# Antibody recognition of an Xre/MbcA/ParS-like antitoxin domain

The starting design is an antibody Fv that sits along a helix of its target, the antitoxin Xre/MbcA/ParS-like toxin-binding domain-containing protein from Pseudomonadota. All structures and outcomes here are computed predictions, and none comes from an assay.

Target sequence: MTTEIDFTRRLASVTAQAIDTLGSREDAERWLASAAIGLDRYRPIDLLQTSEGTELVKTLLTRMDYGVYA

Starting design: VH: QVQLVQSGAEVKETGESLNISCKVSGNSSTNRAISWVRQMPGNGLEWMGRIYPKNLKKNYRPSFQGHVTISADKSTSTAYLQWRSLKASDTAMYYCARGPDPGEDYDEYTAELAIWGQGTMVTVSS VL: EIVMTQSPLTLPVTPGAPASISCRSSQSLVDRFGFNVLDWYLQKPGQSPQLLIYLASNRYSGVPDRFSGSGSGTDFTLKISRVEAEDVGVYYCMQSLRGPDFGQGTRLEIK

Here is the predicted structure of the unmutated complex.
Amino acid sequence: MTTEIDFTRRLASVTAQAIDTLGSREDAERWLASAAIGLDRYRPIDLLQTSEGTELVKTLLTRMDYGVYA
Amino acid sequence: QVQLVQSGAEVKETGESLNISCKVSGNSSTNRAISWVRQMPGNGLEWMGRIYPKNLKKNYRPSFQGHVTISADKSTSTAYLQWRSLKASDTAMYYCARGPDPGEDYDEYTAELAIWGQGTMVTVSS
Amino acid sequence: EIVMTQSPLTLPVTPGAPASISCRSSQSLVDRFGFNVLDWYLQKPGQSPQLLIYLASNRYSGVPDRFSGSGSGTDFTLKISRVEAEDVGVYYCMQSLRGPDFGQGTRLEIK
Repeated sequence: MTTEIDFTRRLASVTAQAIDTLGSREDAERWLASAAIGLDRYRPIDLLQTSEGTELVKTLLTRMDYGVYA
Repeated sequence: QVQLVQSGAEVKETGESLNISCKVSGNSSTNRAISWVRQMPGNGLEWMGRIYPKNLKKNYRPSFQGHVTISADKSTSTAYLQWRSLKASDTAMYYCARGPDPGEDYDEYTAELAIWGQGTMVTVSS
Repeated sequence: EIVMTQSPLTLPVTPGAPASISCRSSQSLVDRFGFNVLDWYLQKPGQSPQLLIYLASNRYSGVPDRFSGSGSGTDFTLKISRVEAEDVGVYYCMQSLRGPDFGQGTRLEIK
């Protein structure tokens, strides 16, 4: 119960951050569900099961905001 | 506490241009999308469009596409709603709105229109 | 883009009584991850709108617990368990799945 609430909160929060970064909900949802090079080819959504994985995703989005991105 | 402070009321004539503003004030850690919402006298709320300050992408409701321009100045944390040529039907209250800054523990960040400006009344006489 | 239909449009309520407002969307509001992207707002007379409920059922910070949201897909409900005088105003649902659309509003009145 607590773990499912934590995942739901993390997913909602990261989705909102991704929308702001990418400029659309569609692009954010696609990004979350797609393997990301900056996350060692994990899907961002798959990393949200832990706080550590969530921080990696948030950090990648922040780097994308500043244009530091390969 | 984040606040959205809008420019003052305007009385204009048809055909005139207008630029109204929405300044993000307070201690904000993010540049969240800013939306504009119209409320014509005696009517409901109508979303007009938004701008994402991080990348300057914009979305417009089709009925407003080409009639208004939404822009932002990241250095002053200000968004703008602009008309080249006002119509009498532009008489309305205009609000800006934005989501909250993110918290560490809760998902309120997802609420797109959580924080609202005080509104700018625009009156356009023919 | 998505038609949002509220009922009733005017809701007279005796103080202390419950109130229920319906919102129906022309398309599902469920996003790719299963969230219902539906918010509720209250606009009190002479004031800016204020957020009450986000993601169909979550109360925004500072909103009294007498307000609750429910529903999924295309059918949503806002409930006020015991209406107070300060609850007077116009209630709007809004979808934000695809370029936001507001419902036409429900005016809550004390009778």

Numbering is sequential along each chain. Binder residues are marked VH or VL, and unmarked residues belong to the target. CDR-H3 lies along the helix from R9 to Q17, while CDR-H1 and CDR-H2 gather around D20 and the turn at G23. CDR-L1 covers a hydrophobic patch including L11, L32 and I45, and reaches R25 and E29. Each design is compared with the reference, the best design up to that point.

## The helix end and the light-chain flank

The first design combines VH N55->D and VL S96->A. The asparagine hydrogen-bonds to the backbone of T21, and the serine grazes R25. Here is the predicted call for the pair: binding is sharply down. No reliable pose emerges. Aspartate cannot donate a hydrogen bond as asparagine does, which may matter, but the two effects cannot be separated.

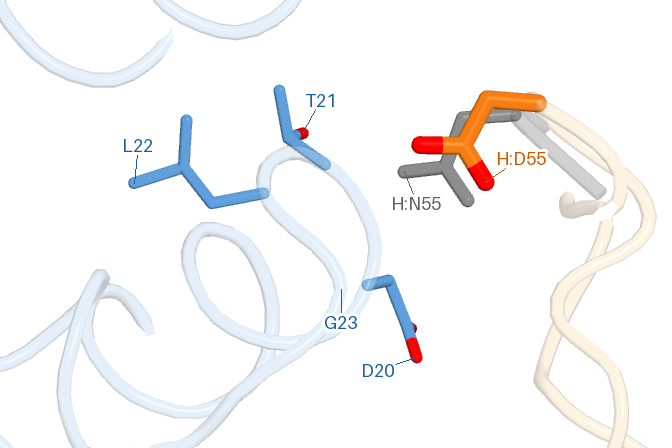
VH N55->D, laid onto the earlier pose, is shown near target residues D20 to G23, with the old side chain gray, the new one orange and the target blue. Each close-up shows one of several predicted models, with close polar atoms joined by dashes; the text follows the consensus of the predictions, so the two can differ.

VH R32->Y replaces an arginine that forms a salt bridge with D20. Predicted affinity following this swap decreases greatly, and the complex no longer has a well-defined arrangement. A neutral ring probably leaves the carboxylate without a needed partner.

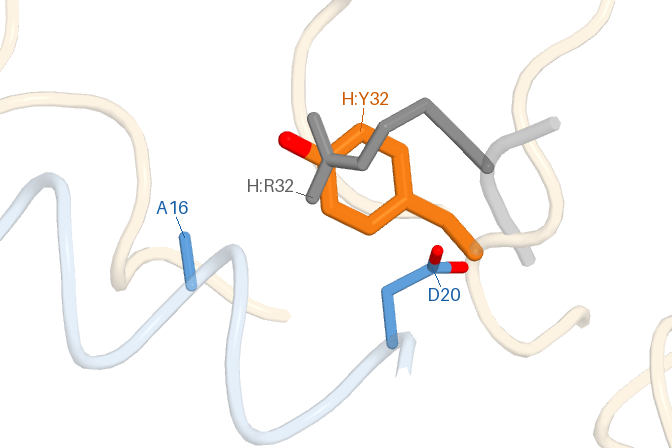
VH R32->Y is shown with target residues A16 and D20.

VL F35->K changes a ring resting against T8, L11 and A12. With this swap on the binder, modelled binding is far down against the reference. The placement becomes uncertain, plausibly because a charged, flexible chain is poor cover for a largely nonpolar surface.

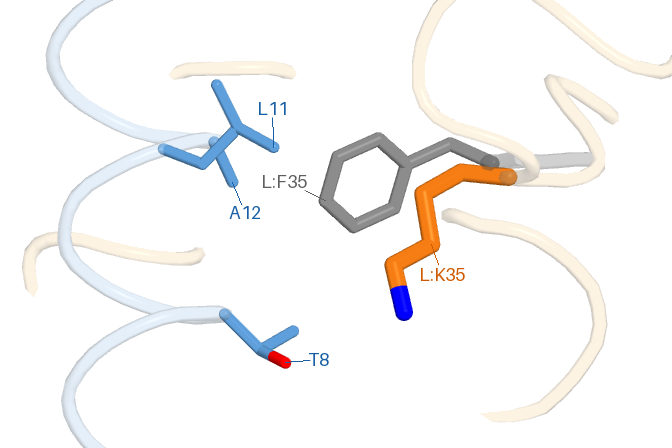
VL F35->K, laid onto the earlier pose, is shown with target residues T8, L11 and A12.

VH Y52->L alters the CDR-H2 residue lying over I19, D20 and G23. This variant's predicted affinity sinks far below the reference, with no dependable binding geometry. Leucine offers neither tyrosine's flat ring nor a polar group, so it may fit the end of the helix poorly.

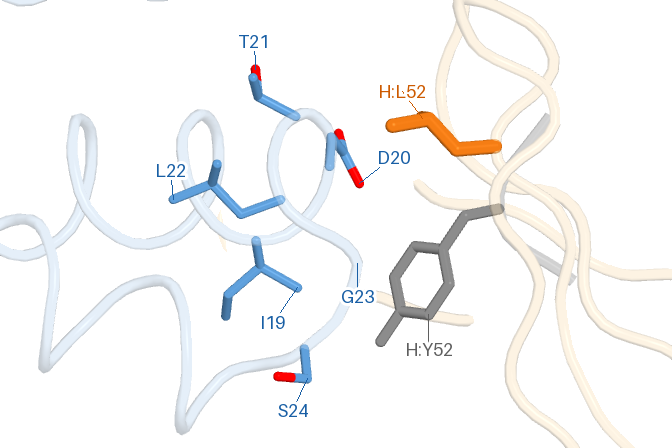
VH Y52->L is shown with target residues I19 to S24.

VL L97->H concerns a CDR-L3 leucine that only brushes R25. The swap severely compromises predicted affinity. No trustworthy pose is found, and so faint an original contact does not explain the loss.

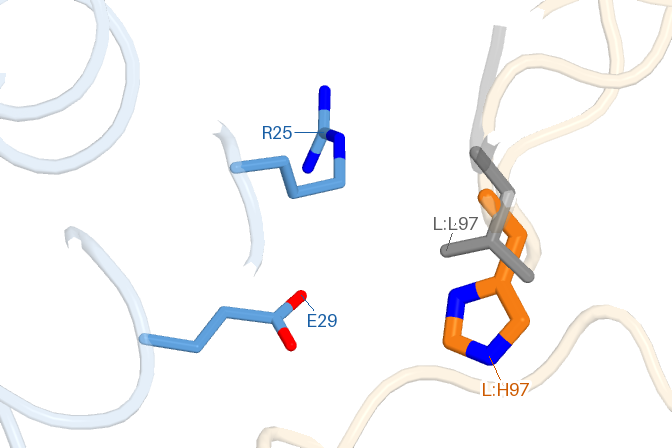
VL L97->H is shown with target residues R25 and E29.

VH Y52->N returns to the tyrosine over I19, D20 and G23. The computed call: binding is up, and this design becomes the reference. The asparagine hydrogen-bonds to the backbone of D20 and to D65. VH N55 also gains a bond to D65, while VH K54 leaves D20 and meets Y66. Leucine is similar in size, so the benefit probably comes from the amide's hydrogen bonding rather than from simply removing bulk.

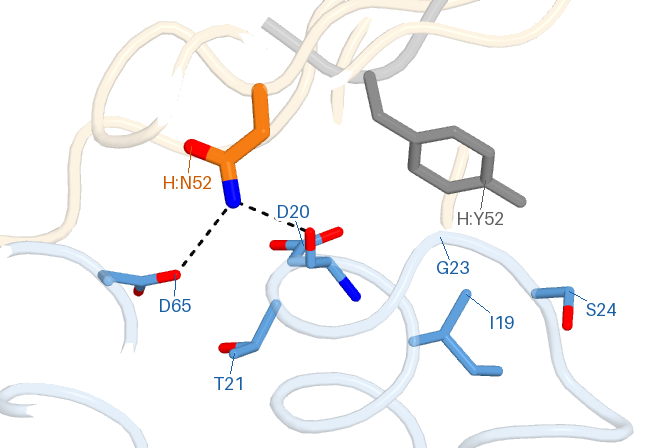
VH Y52->N is shown with target residues I19, D20, T21, G23, S24 and D65.

VL R32->K exchanges one positive residue for another where CDR-L1 leans on E29. Expected affinity is maintained, and the reference keeps its arginine. Lysine preserves the contact and shows a backbone hydrogen bond to E29, an interaction that needs no particular side chain.

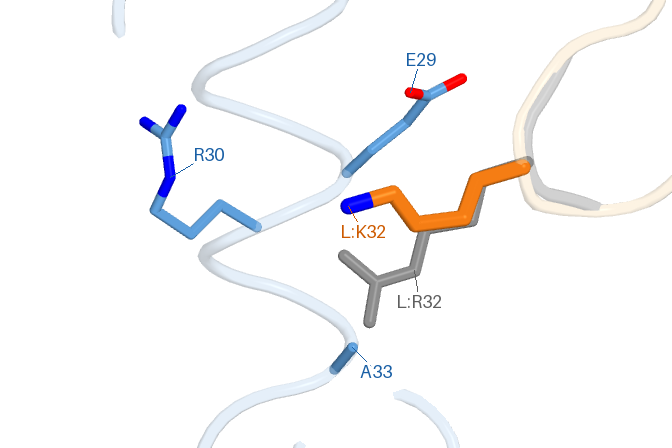
VL R32->K is shown with target residues E29, R30 and A33.

VL V37->W enlarges a small side chain that touches R25. With this swap, predicted binding is far down against the reference. The model settles on no convincing pose, perhaps because the indole needs more room than the site has.

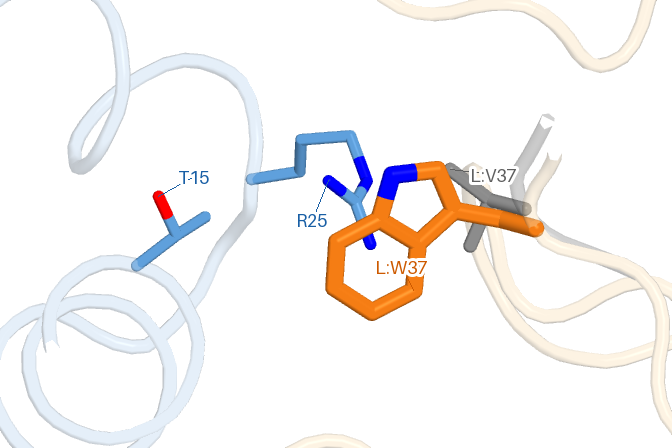
VL V37->W is shown with target residues T15 and R25.

## Along the face of the helix

VH Y109->D replaces a CDR-H3 ring spanning S13, A16 and Q17. The variant's predicted affinity rises above the reference, and the swap is carried forward. Aspartate touches S13 and hydrogen-bonds to it, while VH Y106 gains contact with R9. A short acceptor seems to suit the serine hydroxyl better than a broad ring does, and nearby R9 and R10 may favor its charge.

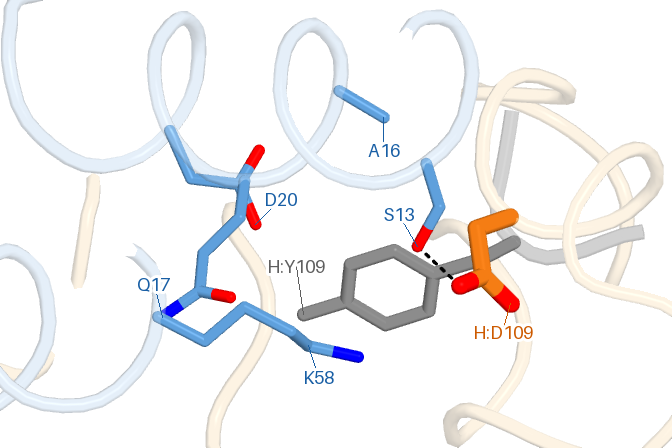
VH Y109->D is shown with target residues S13, A16, Q17, D20 and K58.

VH T110->S removes a methyl group from a residue now only skimming A12, A16 and R25. The swap boosts predicted affinity and joins the reference. Serine hydrogen-bonds to the backbone of A12, and VH Y106 reaches T54, E55 and K58, although the salt bridge from VH K54 to D65 is lost. The smaller side chain may let the loop settle more closely.

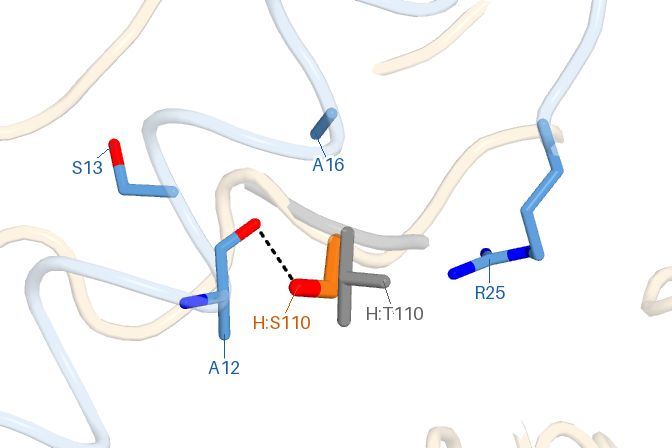
VH T110->S is shown with target residues A12, S13, A16 and R25.

VL F35->Y adds a hydroxyl to the ring against T8, L11 and A12. The predicted call: binding is down. Tyrosine keeps all three contacts and hydrogen-bonds to the backbone of T8, while VL S96 loses a backbone bond to R25. The new bond may not repay the cost of stripping water from the hydroxyl.

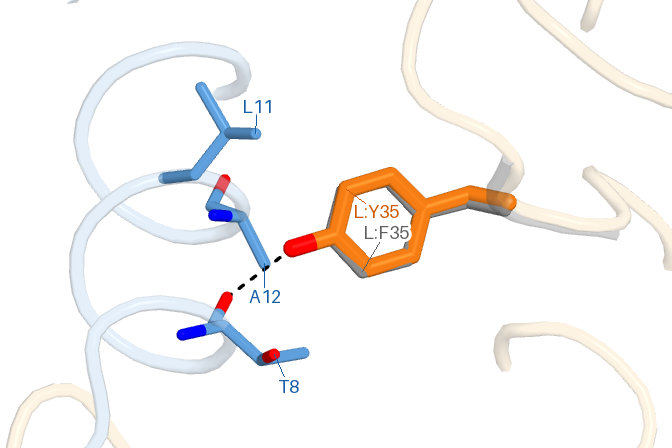
VL F35->Y is shown with target residues T8, L11 and A12.

The next design pairs VH G99->R with VH Y106->E. The glycine has no lasting target contact, whereas the tyrosine touches R9, R10, S13, T54 and K58 and hydrogen-bonds to E55. Computed affinity following these swaps increases, and both enter the reference.

VH R99 lies against A16 and forms a salt bridge with D20, which VH R32 releases. VH E106 touches R10 and S13 and pairs with K58, while VH D107 loses its salt bridge to R9. Both new charges meet opposite ones, a likely source of the gain, though neither swap can be credited alone.

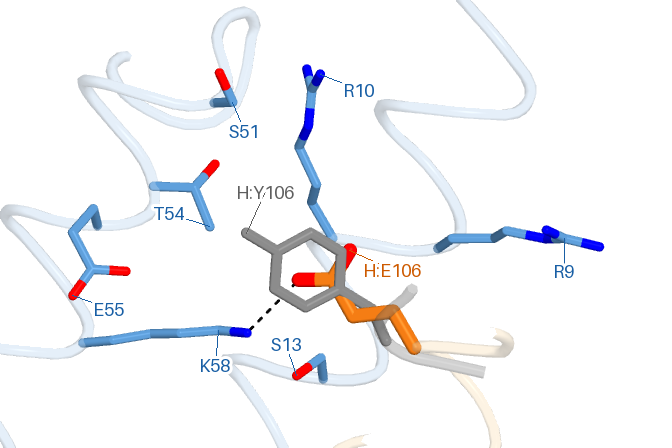
VH Y106->E is shown with target residues R9, R10, S13, S51, T54, E55 and K58.

## The hydrophobic patch and the acidic sites

VL F35->Y now appears on this newer reference, where the phenylalanine still covers T8, L11 and A12. Modelled binding is far down. Tyrosine again bonds to the backbone of T8, but this time loses A12, and several VH contacts loosen. Together with the lysine result, this suggests that the patch prefers a side chain with no polar tip.

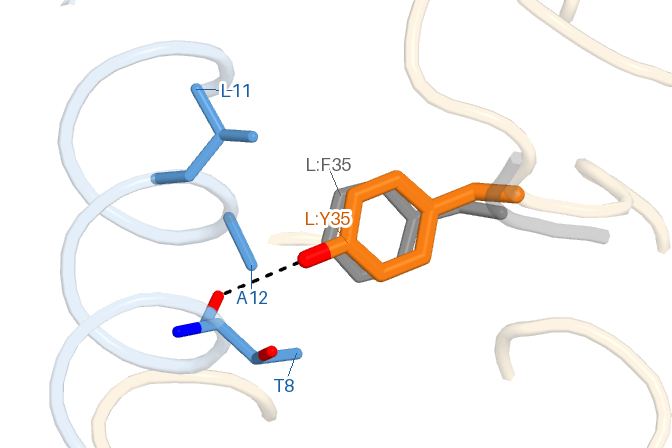
VL F35->Y is shown beside target residues T8, L11 and A12.

Another design combines VH R32->Q and VH N52->Y. The arginine now just grazes D20, and the asparagine bonds to D65 and the backbone of D20. The variant's predicted affinity sinks below the reference. Glutamine touches D20, and tyrosine regains I19, D20 and G23, but both asparagine bonds disappear, as does one from VH N31 to D65. This agrees with the earlier preference for asparagine, although the glutamine's share is unknown.

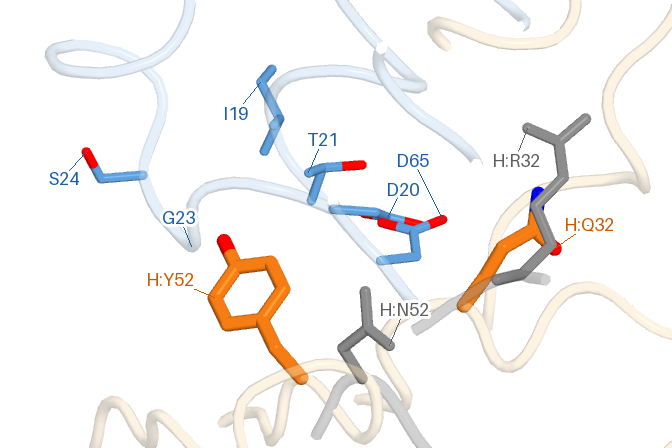
VH N52->Y and VH R32->Q are shown with target residues I19, D20, T21, G23, S24 and D65.

VH E112->L comes together with VL R32->K. The glutamate has no persistent target contact, and the arginine touches E29 and makes a backbone hydrogen bond to it. The pair spares predicted affinity without improving it, so the reference stands. Leucine reaches A16 and lysine preserves both interactions with E29. Other contacts come and go around CDR-H2 and CDR-H3, perhaps offsetting one another.

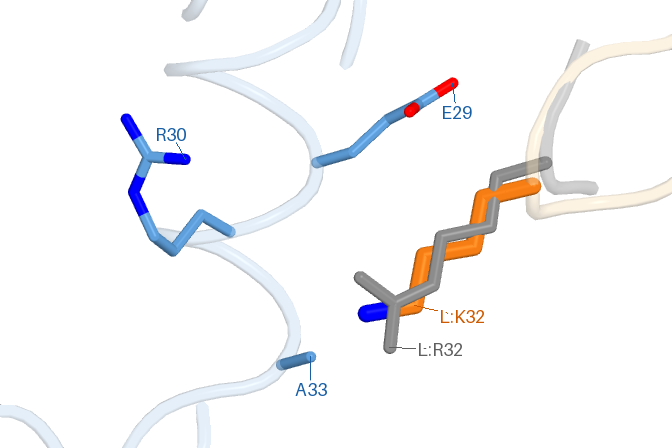
VL R32->K is shown beside target residues E29, R30 and A33.

## The assembled interface

The best design overall carries VH Y52->N, G99->R, Y106->E, Y109->D and T110->S, with VL unchanged. It is predicted to bind far better than the starting design, through a confidently modelled interface.

Final design: VH: QVQLVQSGAEVKETGESLNISCKVSGNSSTNRAISWVRQMPGNGLEWMGRINPKNLKKNYRPSFQGHVTISADKSTSTAYLQWRSLKASDTAMYYCARRPDPGEDEDEDSAELAIWGQGTMVTVSS VL: EIVMTQSPLTLPVTPGAPASISCRSSQSLVDRFGFNVLDWYLQKPGQSPQLLIYLASNRYSGVPDRFSGSGSGTDFTLKISRVEAEDVGVYYCMQSLRGPDFGQGTRLEIK

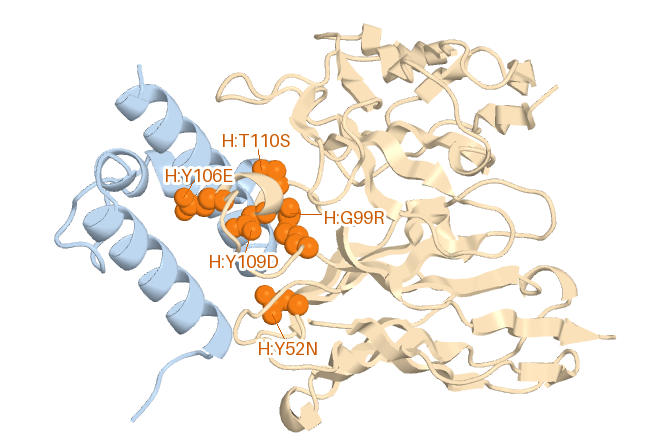
The whole final complex is shown with the target pale blue, the binder pale orange and the side chains that differ from the start as orange spheres.

The predictions favor a polar heavy-chain surface beside a hydrophobic light-chain anchor. At the end of the helix, asparagines at VH 52 and 55 link D65 to the backbone of D20 and T21. D20 appears to want a positive partner, supplied first by VH R32 and finally by VH R99. Along the helix, the preferred residues are aspartate at VH 109 for S13, a small serine at VH 110 and, in combination with VH R99, glutamate at VH 106 for K58.

On the other side, VL F33 and VL F35 cover the patch around L11, while VL D31 pairs with R25 and compact VL V37 rests against it. VL 32 accepts either arginine or lysine. The predictions argue against a polar or charged tip at VL 35, tryptophan at VL 37, histidine at VL 97, leucine at VH 52, and removing the positive partner of D20 without supplying another.